# Shaping a helical minibinder against a STAS/SEC14 domain

The target is a STAS/SEC14 domain-containing protein from Sphingomonadales, possibly a single domain of it. Its binding site lies mainly along two helical stretches, where glycines and alanines form a shallow, nonpolar surface bordered by larger and charged side chains.

Target sequence: MFHVDYDRFDNRLTIKVAGFWTADDVVALATEVGSKARQASAIRDDFNVVVESFDFPVQANDVADLLANIMRGGMTFTSGRTAVVVGSQLNRAQAERTLVHPRVRVFMTMEEALLWLDAPQAPVIPSAG

Starting binder, 77 residues: QSKKMAFARIVLRAMRQAIKAIKKALRKAEEELEEAEEEGEDEEEIEDLKDLVKALKESLKTLRRARRRFIREYLGQ

This is the structural model for those sequences.
């Protein structure tokens, strides 16, 4: 099960995921994320993302790897940040190992995740240009 | 729509890489099973290898079906 929603007032895409998945579930998510992230990008191309995965157990490695690549693809729609909120230390370990991206971080609570997303983004070293 | 196609290429590449990895693991598991059967290894090891081969074949079928579905549903709209 999954749900994807963009809130234009907070400029945030919320992705909720739950249950044990196969590649079919991952593809359904990819289709929905690709559609919704593209729509959000048309409004603002710096939207943030929160992934709520409290009921999302450790997945098979092939599913986790495919999800990681979908996350990397999804990050191309935005210059914003993605916070992934996990429900267990075991899920945290899998997420931190697979969801590697400079603008992605993993949290144990929604509060920490939202604080990070709302914080000013540290500047990338600017080109003197 | 170039962003739609760019995202699709990333997803399809990831699926292609996953398929290649499963096929490689399946080929290796099948070779190990064949060797174990020829050398008369113990029954538990042979059954574990048979279970692995079956699981890899099912993963491959699922992934190929998912790829066809993604093409149809995301690219075919």
């Amino acid at each position: 099960m999954f749900h994807v929603d963009y809130d234009r007032f907070d400029n945030r895409l919320t992705i909720k995921v739950a249950g044990f998945w196969t590649a079919d579930d991952v593809v359904a998510l990819a289709t929905e994320v690709g559609s919704k992230a593209r729509q959000a990008s048309a409004i603002r191309d710096d939207f943030n993302v929160v992934v709520e995965s409290f009921d999302f157990p450790v997945q098979a490695n092939d599913v986790a790897d495919l999800l990681a690549n979908i996350m990397r693809g999804g990050m191309t729609f935005t210059s914003g940040r993605t916070a992934v909120v996990v429900g267990s230390q075991l899920n945290r370990a899998q997420a931190e190992r697979t969801l590697v991206h400079p603008r992605v971080r993993v949290f144990m609570t929604m509060e920490e995740a939202l604080l990070w997303l709302d914080a000013p983004q540290a500047p990338v070293i600017p080109s003197a240009g | 729509q170039s962003k739609k196609m760019a995202f699709a290429r990333i997803v399809l590449r990831a699926m292609r890489q996953a398929i290649k990895a499963i096929k490689k693991a399946l080929r290796k598991a099948e070779e190990e099973l064949e060797e174990a059967e020829e050398e008369g290894e113990d029954e538990e090891e042979i059954e574990d290898l048979k279970d692995l081969v079956k699981a890899l074949k099912e993963s491959l079928k699922t992934l190929r079906r998912a790829r066809r579905r993604f093409i149809r549903e995301y690219l075919g709209q």

Nothing here is measured: the structures and effects on binding are a prediction model's presumably reasonable guesses. Each variant makes two replacements in the binder and is compared with the parent sequence, the best design up to that point.

## The central nonpolar surface

What do Ile10→Val in the binder's first helix and Tyr74→Phe in its second do? The modelled interface deteriorates sharply. In the parent sequence, Ile10 rests on target Gly73, and Tyr74 covers target Thr31 and Gly34. Only a methyl group and a hydroxyl are removed, yet the binder can no longer be placed reliably. The old contacts do not explain so large an effect.

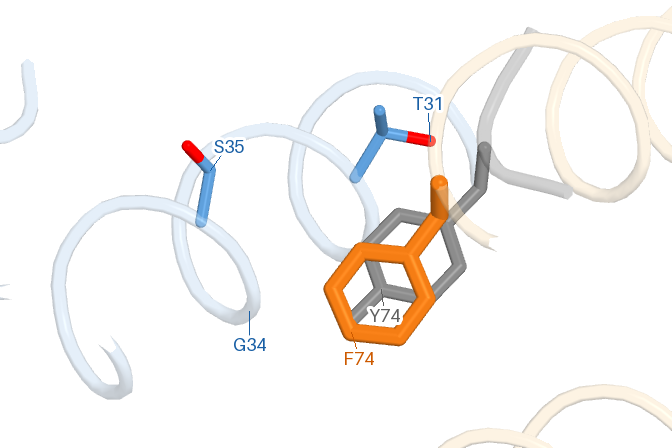
Tyr74→Phe beside target Thr31, Gly34 and Ser35, with the old side chain gray, the new one orange and target residues blue. Here and below, any dashes link polar atoms that lie close in one sampled model; the text counts only contacts that most of the models share.

How does Ile10→Ser fare with Phe70→Ile? Predicted affinity is much lower, and no dependable binding arrangement emerges. Serine offers little nonpolar surface to target Gly73, while isoleucine lacks the flat ring that Phe70 lays against target Val27 and Ala30. Either loss could be responsible.

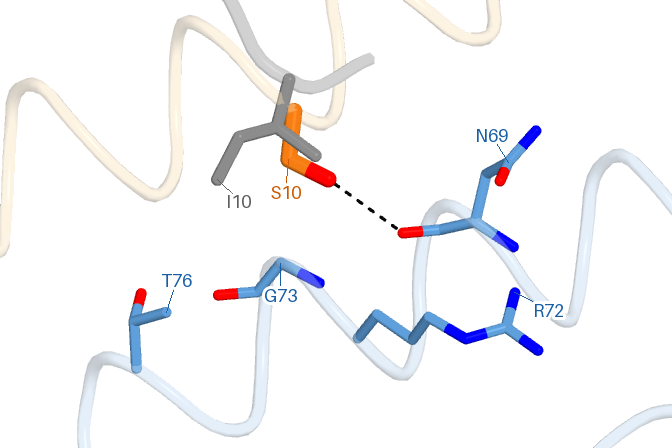
Ile10→Ser near target Asn69, Arg72, Gly73 and Thr76.

What follows from Phe7→Val and Tyr74→Asp? The modelled interface deteriorates severely, leaving the binder's position uncertain. Phe7 spans both target helices, touching Ala30, Gly34, Ile70, Gly73, Gly74 and Phe77. Glycines let a ring lie close to the backbone, and valine is probably too short to fill that space. Aspartate also puts a charge where an aromatic ring sat.

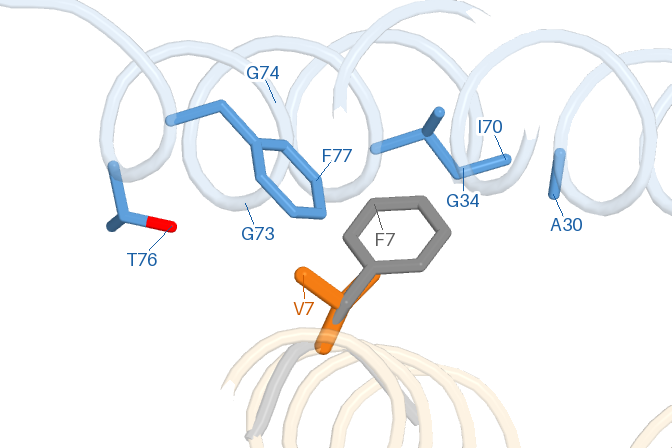
Phe7→Val, overlaid on the parent's pose, among target Ala30, Gly34, Ile70, Gly73 and Phe77.

And if Phe70→Ile comes with Gln1→His? Predicted affinity is again far lower, with no trustworthy placement. Gln1 only grazes target Arg38, so suspicion falls on losing the Phe70 ring, although that replacement is never tested alone.

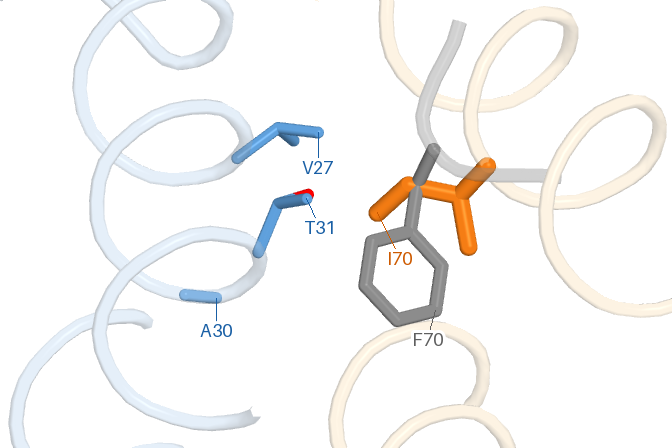
Phe70→Ile beside target Val27, Ala30 and Thr31.

What about Arg65→Met and Tyr74→Met, both in the second helix? The modelled interface deteriorates greatly, and its geometry becomes unclear. Arg65 only brushes target Asp24 at this stage. The likelier cost is at position 74, where flexible methionine may not match tyrosine's fit over target Thr31 and Gly34.

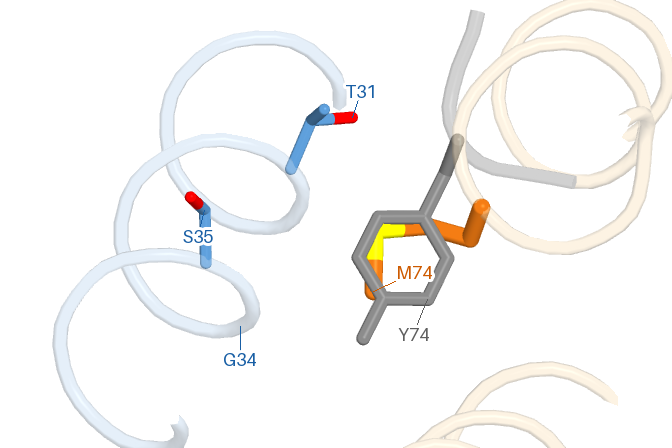
Tyr74→Met beside target Thr31, Gly34 and Ser35.

## Around target Val27 and Ala30

What happens with Met15→Leu and Thr62→Ile? The modelled interface improves, and both enter the parent sequence. Leu15 keeps methionine's contact with target Val27 and also reaches target Leu66, so its branched, nonpolar side chain links the two helices. Ile62 only skims target Thr22, Ala23 and Asp24, while binder Arg69 now leans on target Val27. Leucine's added packing is a plausible cause, but the credit cannot be separated.

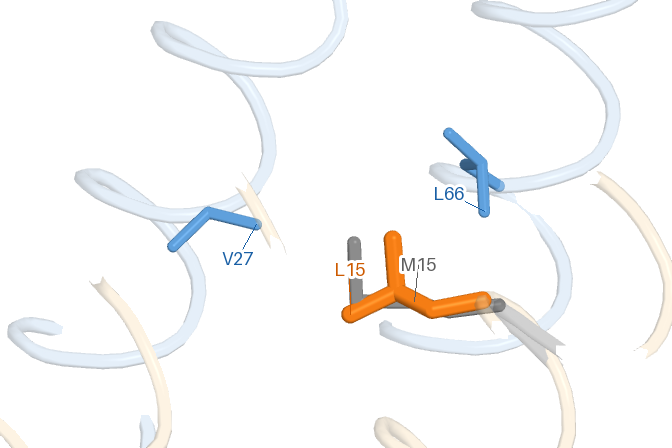
Met15→Leu with target Val27 and Leu66.

Where do Lys3→Leu and Arg69→Lys lead? Predicted affinity is about the same, and neither is kept. Leu3 still touches target Phe77 but cannot make lysine's hydrogen bond to target Ser41. Lys69 has only a glancing contact with target Val27. That hydrogen bond and the arginine's packing both appear dispensable.

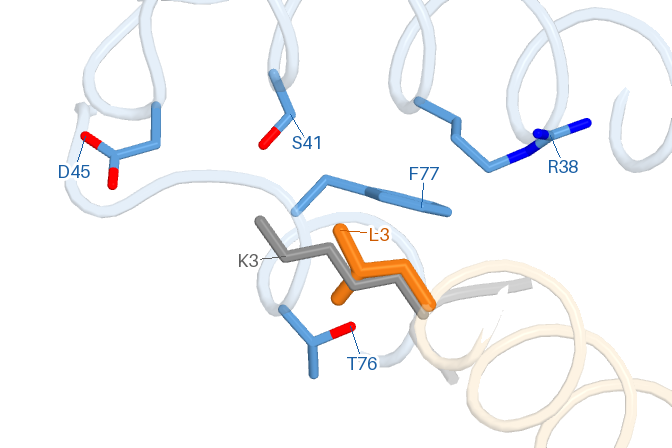
Lys3→Leu near target Arg38, Ser41, Asp45 and Phe77.

How do neighbouring Arg69→His and Phe70→Met compare? Predicted affinity is far lower, without a reliable pose. Both original residues lie against target Val27. Since position 69 tolerates lysine, the missing Phe70 ring is the stronger suspect, though histidine may contribute.

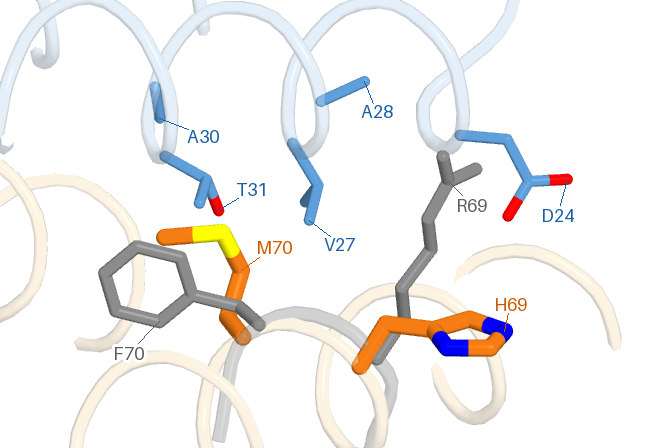
Phe70→Met and Arg69→His, overlaid on the parent's pose, near target Asp24, Val27, Ala30 and Thr31.

What comes of Val11→Trp with Glu73→Tyr? The modelled interface deteriorates markedly, and no convincing complex forms. Val11 sits against target Ala30, whereas Glu73 hardly reaches target Thr31. Tryptophan probably crowds a spot already shared with binder Phe7 and Phe70.

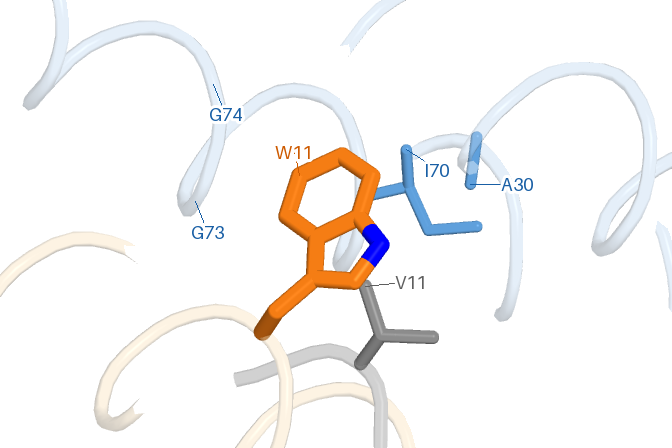
Val11→Trp near target Ala30, Ile70, Gly73 and Gly74.

And Ile62→Ser with Ala66→Leu? Predicted affinity is much lower, with the binder's placement in doubt. Ala66 fits its methyl group against target Ala23 and Val27, so leucine may hold the helices apart. Serine also removes nonpolar surface near target Ala23.

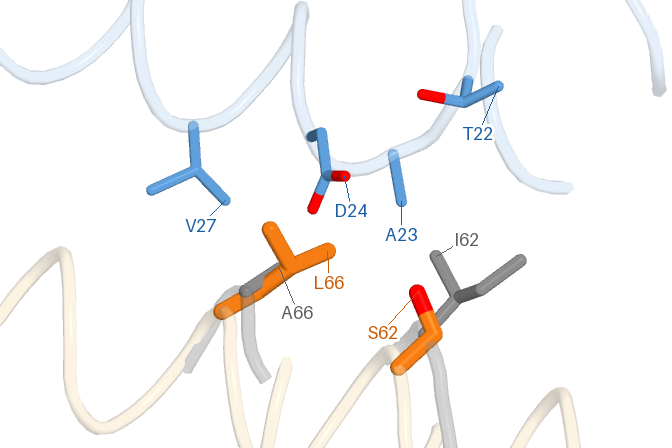
Ala66→Leu and Ile62→Ser beside target Thr22, Ala23, Asp24 and Val27.

## The binder's N-terminus and helix faces

What is the effect of Gln1→Asp and Ile22→Thr? Predicted affinity is higher, and both are carried forward. Gln1 has no lasting target contact in the parent sequence, but negatively charged Asp1 forms a salt bridge with target Arg38. Binder position 22 makes no steady contact before or after, so the charge pair is the likelier explanation.

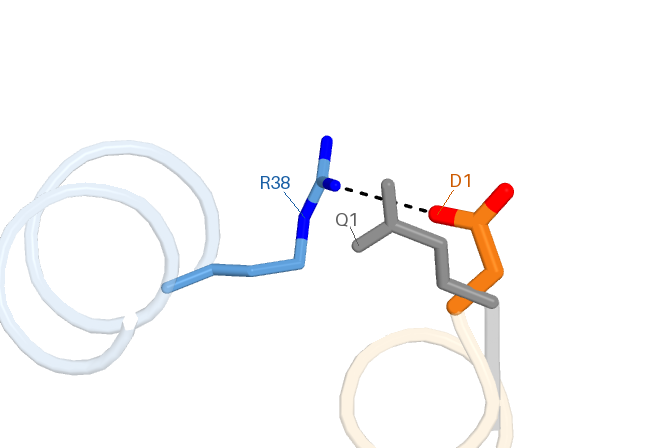
Gln1→Asp beside target Arg38.

How does this parent sequence respond to Lys3→His and Ala14→Tyr? Its modelled interface deteriorates sharply. Ala14 touches target Asn69, and tyrosine extends to target Asp65 and Leu66 as well. However, binder Val11 loses target Ala30, and binder Leu63 loses target Ala23, suggesting that the ring displaces the binder. His3 keeps target Phe77 but gives up the bond to target Ser41, a loss tolerated earlier with leucine.

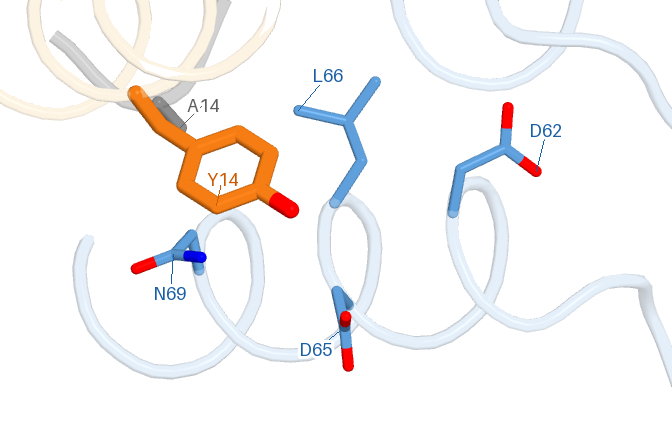
Ala14→Tyr near target Asp62, Asp65, Leu66 and Asn69.

What do Asp1→Ser and Phe70→Trp bring? Much lower predicted affinity, and no well-defined complex. Serine cannot form the salt bridge to target Arg38. Tryptophan is aromatic but may be too large for phenylalanine's place over target Val27 and Ala30.

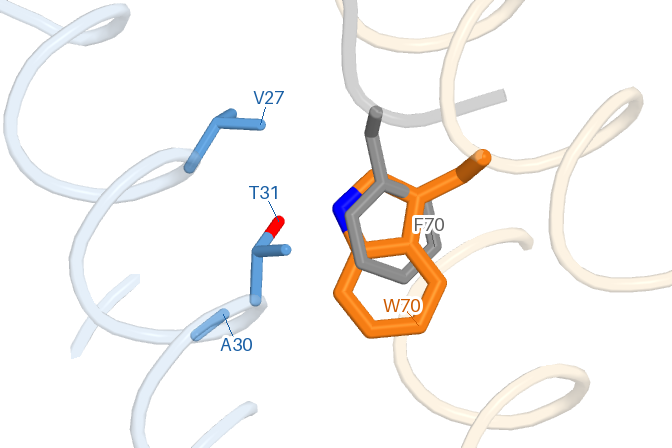
Phe70→Trp beside target Val27, Ala30 and Thr31.

What if Arg65→Asn accompanies Ala66→Tyr? The modelled interface deteriorates severely, and the pose becomes unreliable. In the current parent sequence, Arg65 forms a salt bridge with target Asp24, which neutral asparagine cannot preserve. Tyrosine at 66, like leucine before it, probably overfills the space against target Ala23 and Val27.

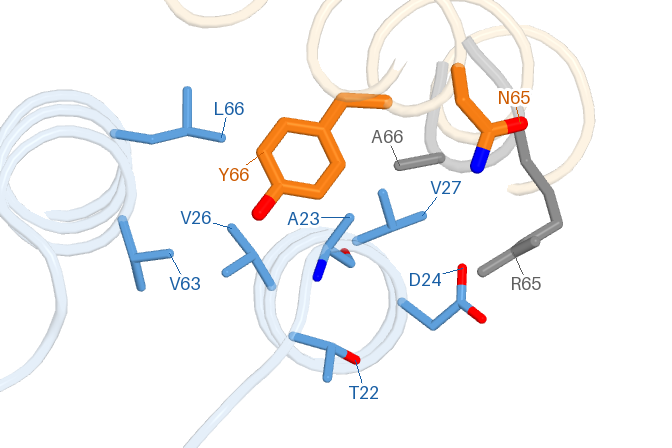
Ala66→Tyr and Arg65→Asn near target Ala23, Asp24, Val27 and Leu66.

How about Leu63→Phe with Phe70→Val? Predicted affinity is far lower, and the binder finds no clear position. Phenylalanine adds bulk where Leu63 meets target Ala23, while valine presumably leaves target Val27 and Ala30 poorly covered. Every variant replacing Phe70 fares badly, which suggests a need for its particular shape.

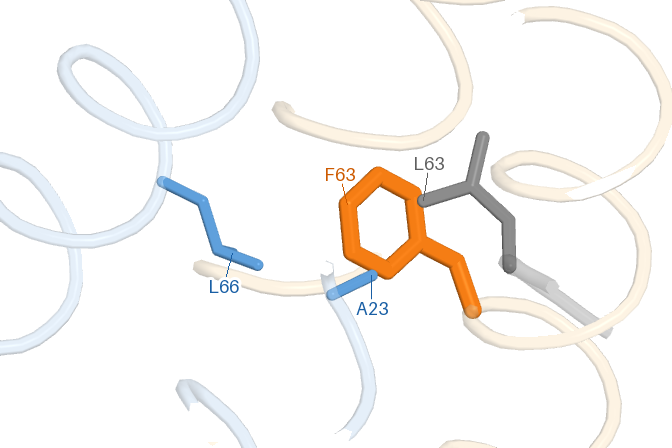
Leu63→Phe with target Ala23 and Leu66.

## The glycine-lined hollow and the rim

What results from Phe7→Trp and Glu73→Asp? Predicted affinity is essentially unchanged, so the parent sequence stays. Trp7 occupies much the same hollow, adding target Val33 and a hydrogen bond to the backbone of target Ala30, but losing target Gly73. Asp73, like glutamate, scarcely meets target Thr31.

Changes elsewhere may cancel out. Binder Ile10 gains packing with target Phe77, binder Ser59 a hydrogen bond to target Asp62, and binder Arg69 a salt bridge to target Asp24. Meanwhile, binder Lys3, Ala14 and Ile62 lose their packing against target Phe77, Asn69 and Ala23, respectively.

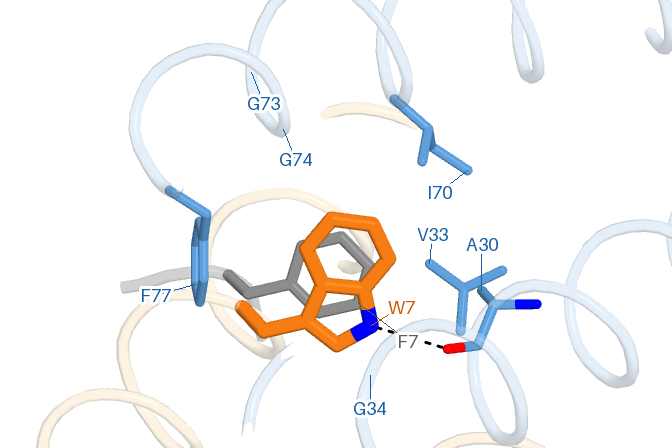
Phe7→Trp among target Ala30, Val33, Gly34, Ile70 and Phe77.

What do Lys3→Met and Ile62→Trp do together? The modelled interface deteriorates greatly. Met3 keeps target Phe77 without bonding to target Ser41, much as the tolerated leucine does. Trp62 lies against target Thr22 instead of Ala23, and the salt bridge to target Asp24 passes from binder Arg65 to Arg69. The bulky ring may be unsettling this end of the interface.

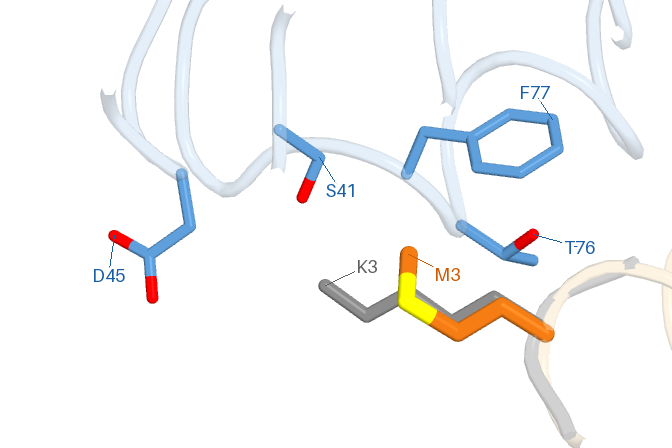
Lys3→Met near target Ser41, Asp45, Thr76 and Phe77.

## The whole interface

The best design carries Gln1→Asp, Met15→Leu, Ile22→Thr and Thr62→Ile. Its predicted affinity is far higher than the starting binder's, and its interface is modelled with confidence.

Its sequence: DSKKMAFARIVLRALRQAIKATKKALRKAEEELEEAEEEGEDEEEIEDLKDLVKALKESLKILRRARRRFIREYLGQ

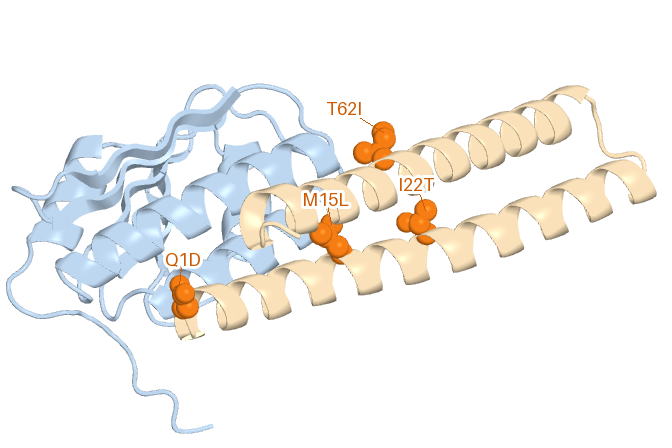
The final complex, with the target pale blue, the binder pale orange and side chains that differ from the start as orange spheres.

What does this target want from a binder? Because replacements come in pairs, the preference at each position is an inference. The predictions favor aromatic rings over the target's glycines and small side chains: phenylalanine or tryptophan at binder position 7, phenylalanine at 70 and tyrosine at 74. Around these they favor aliphatic packing from Ile10, Val11, Leu15, Ile62 and Leu63, with alanine at the close approaches of 14 and 66. At the rim they favor complementary charges, with binder Asp1 facing target Arg38 and binder Arg65 facing target Asp24.

The changes to avoid, by the same predictions, are shrinking binder positions 7 or 10, replacing Phe70 or Tyr74, and adding bulk at 11, 14, 63 or 66, or a large ring at 62.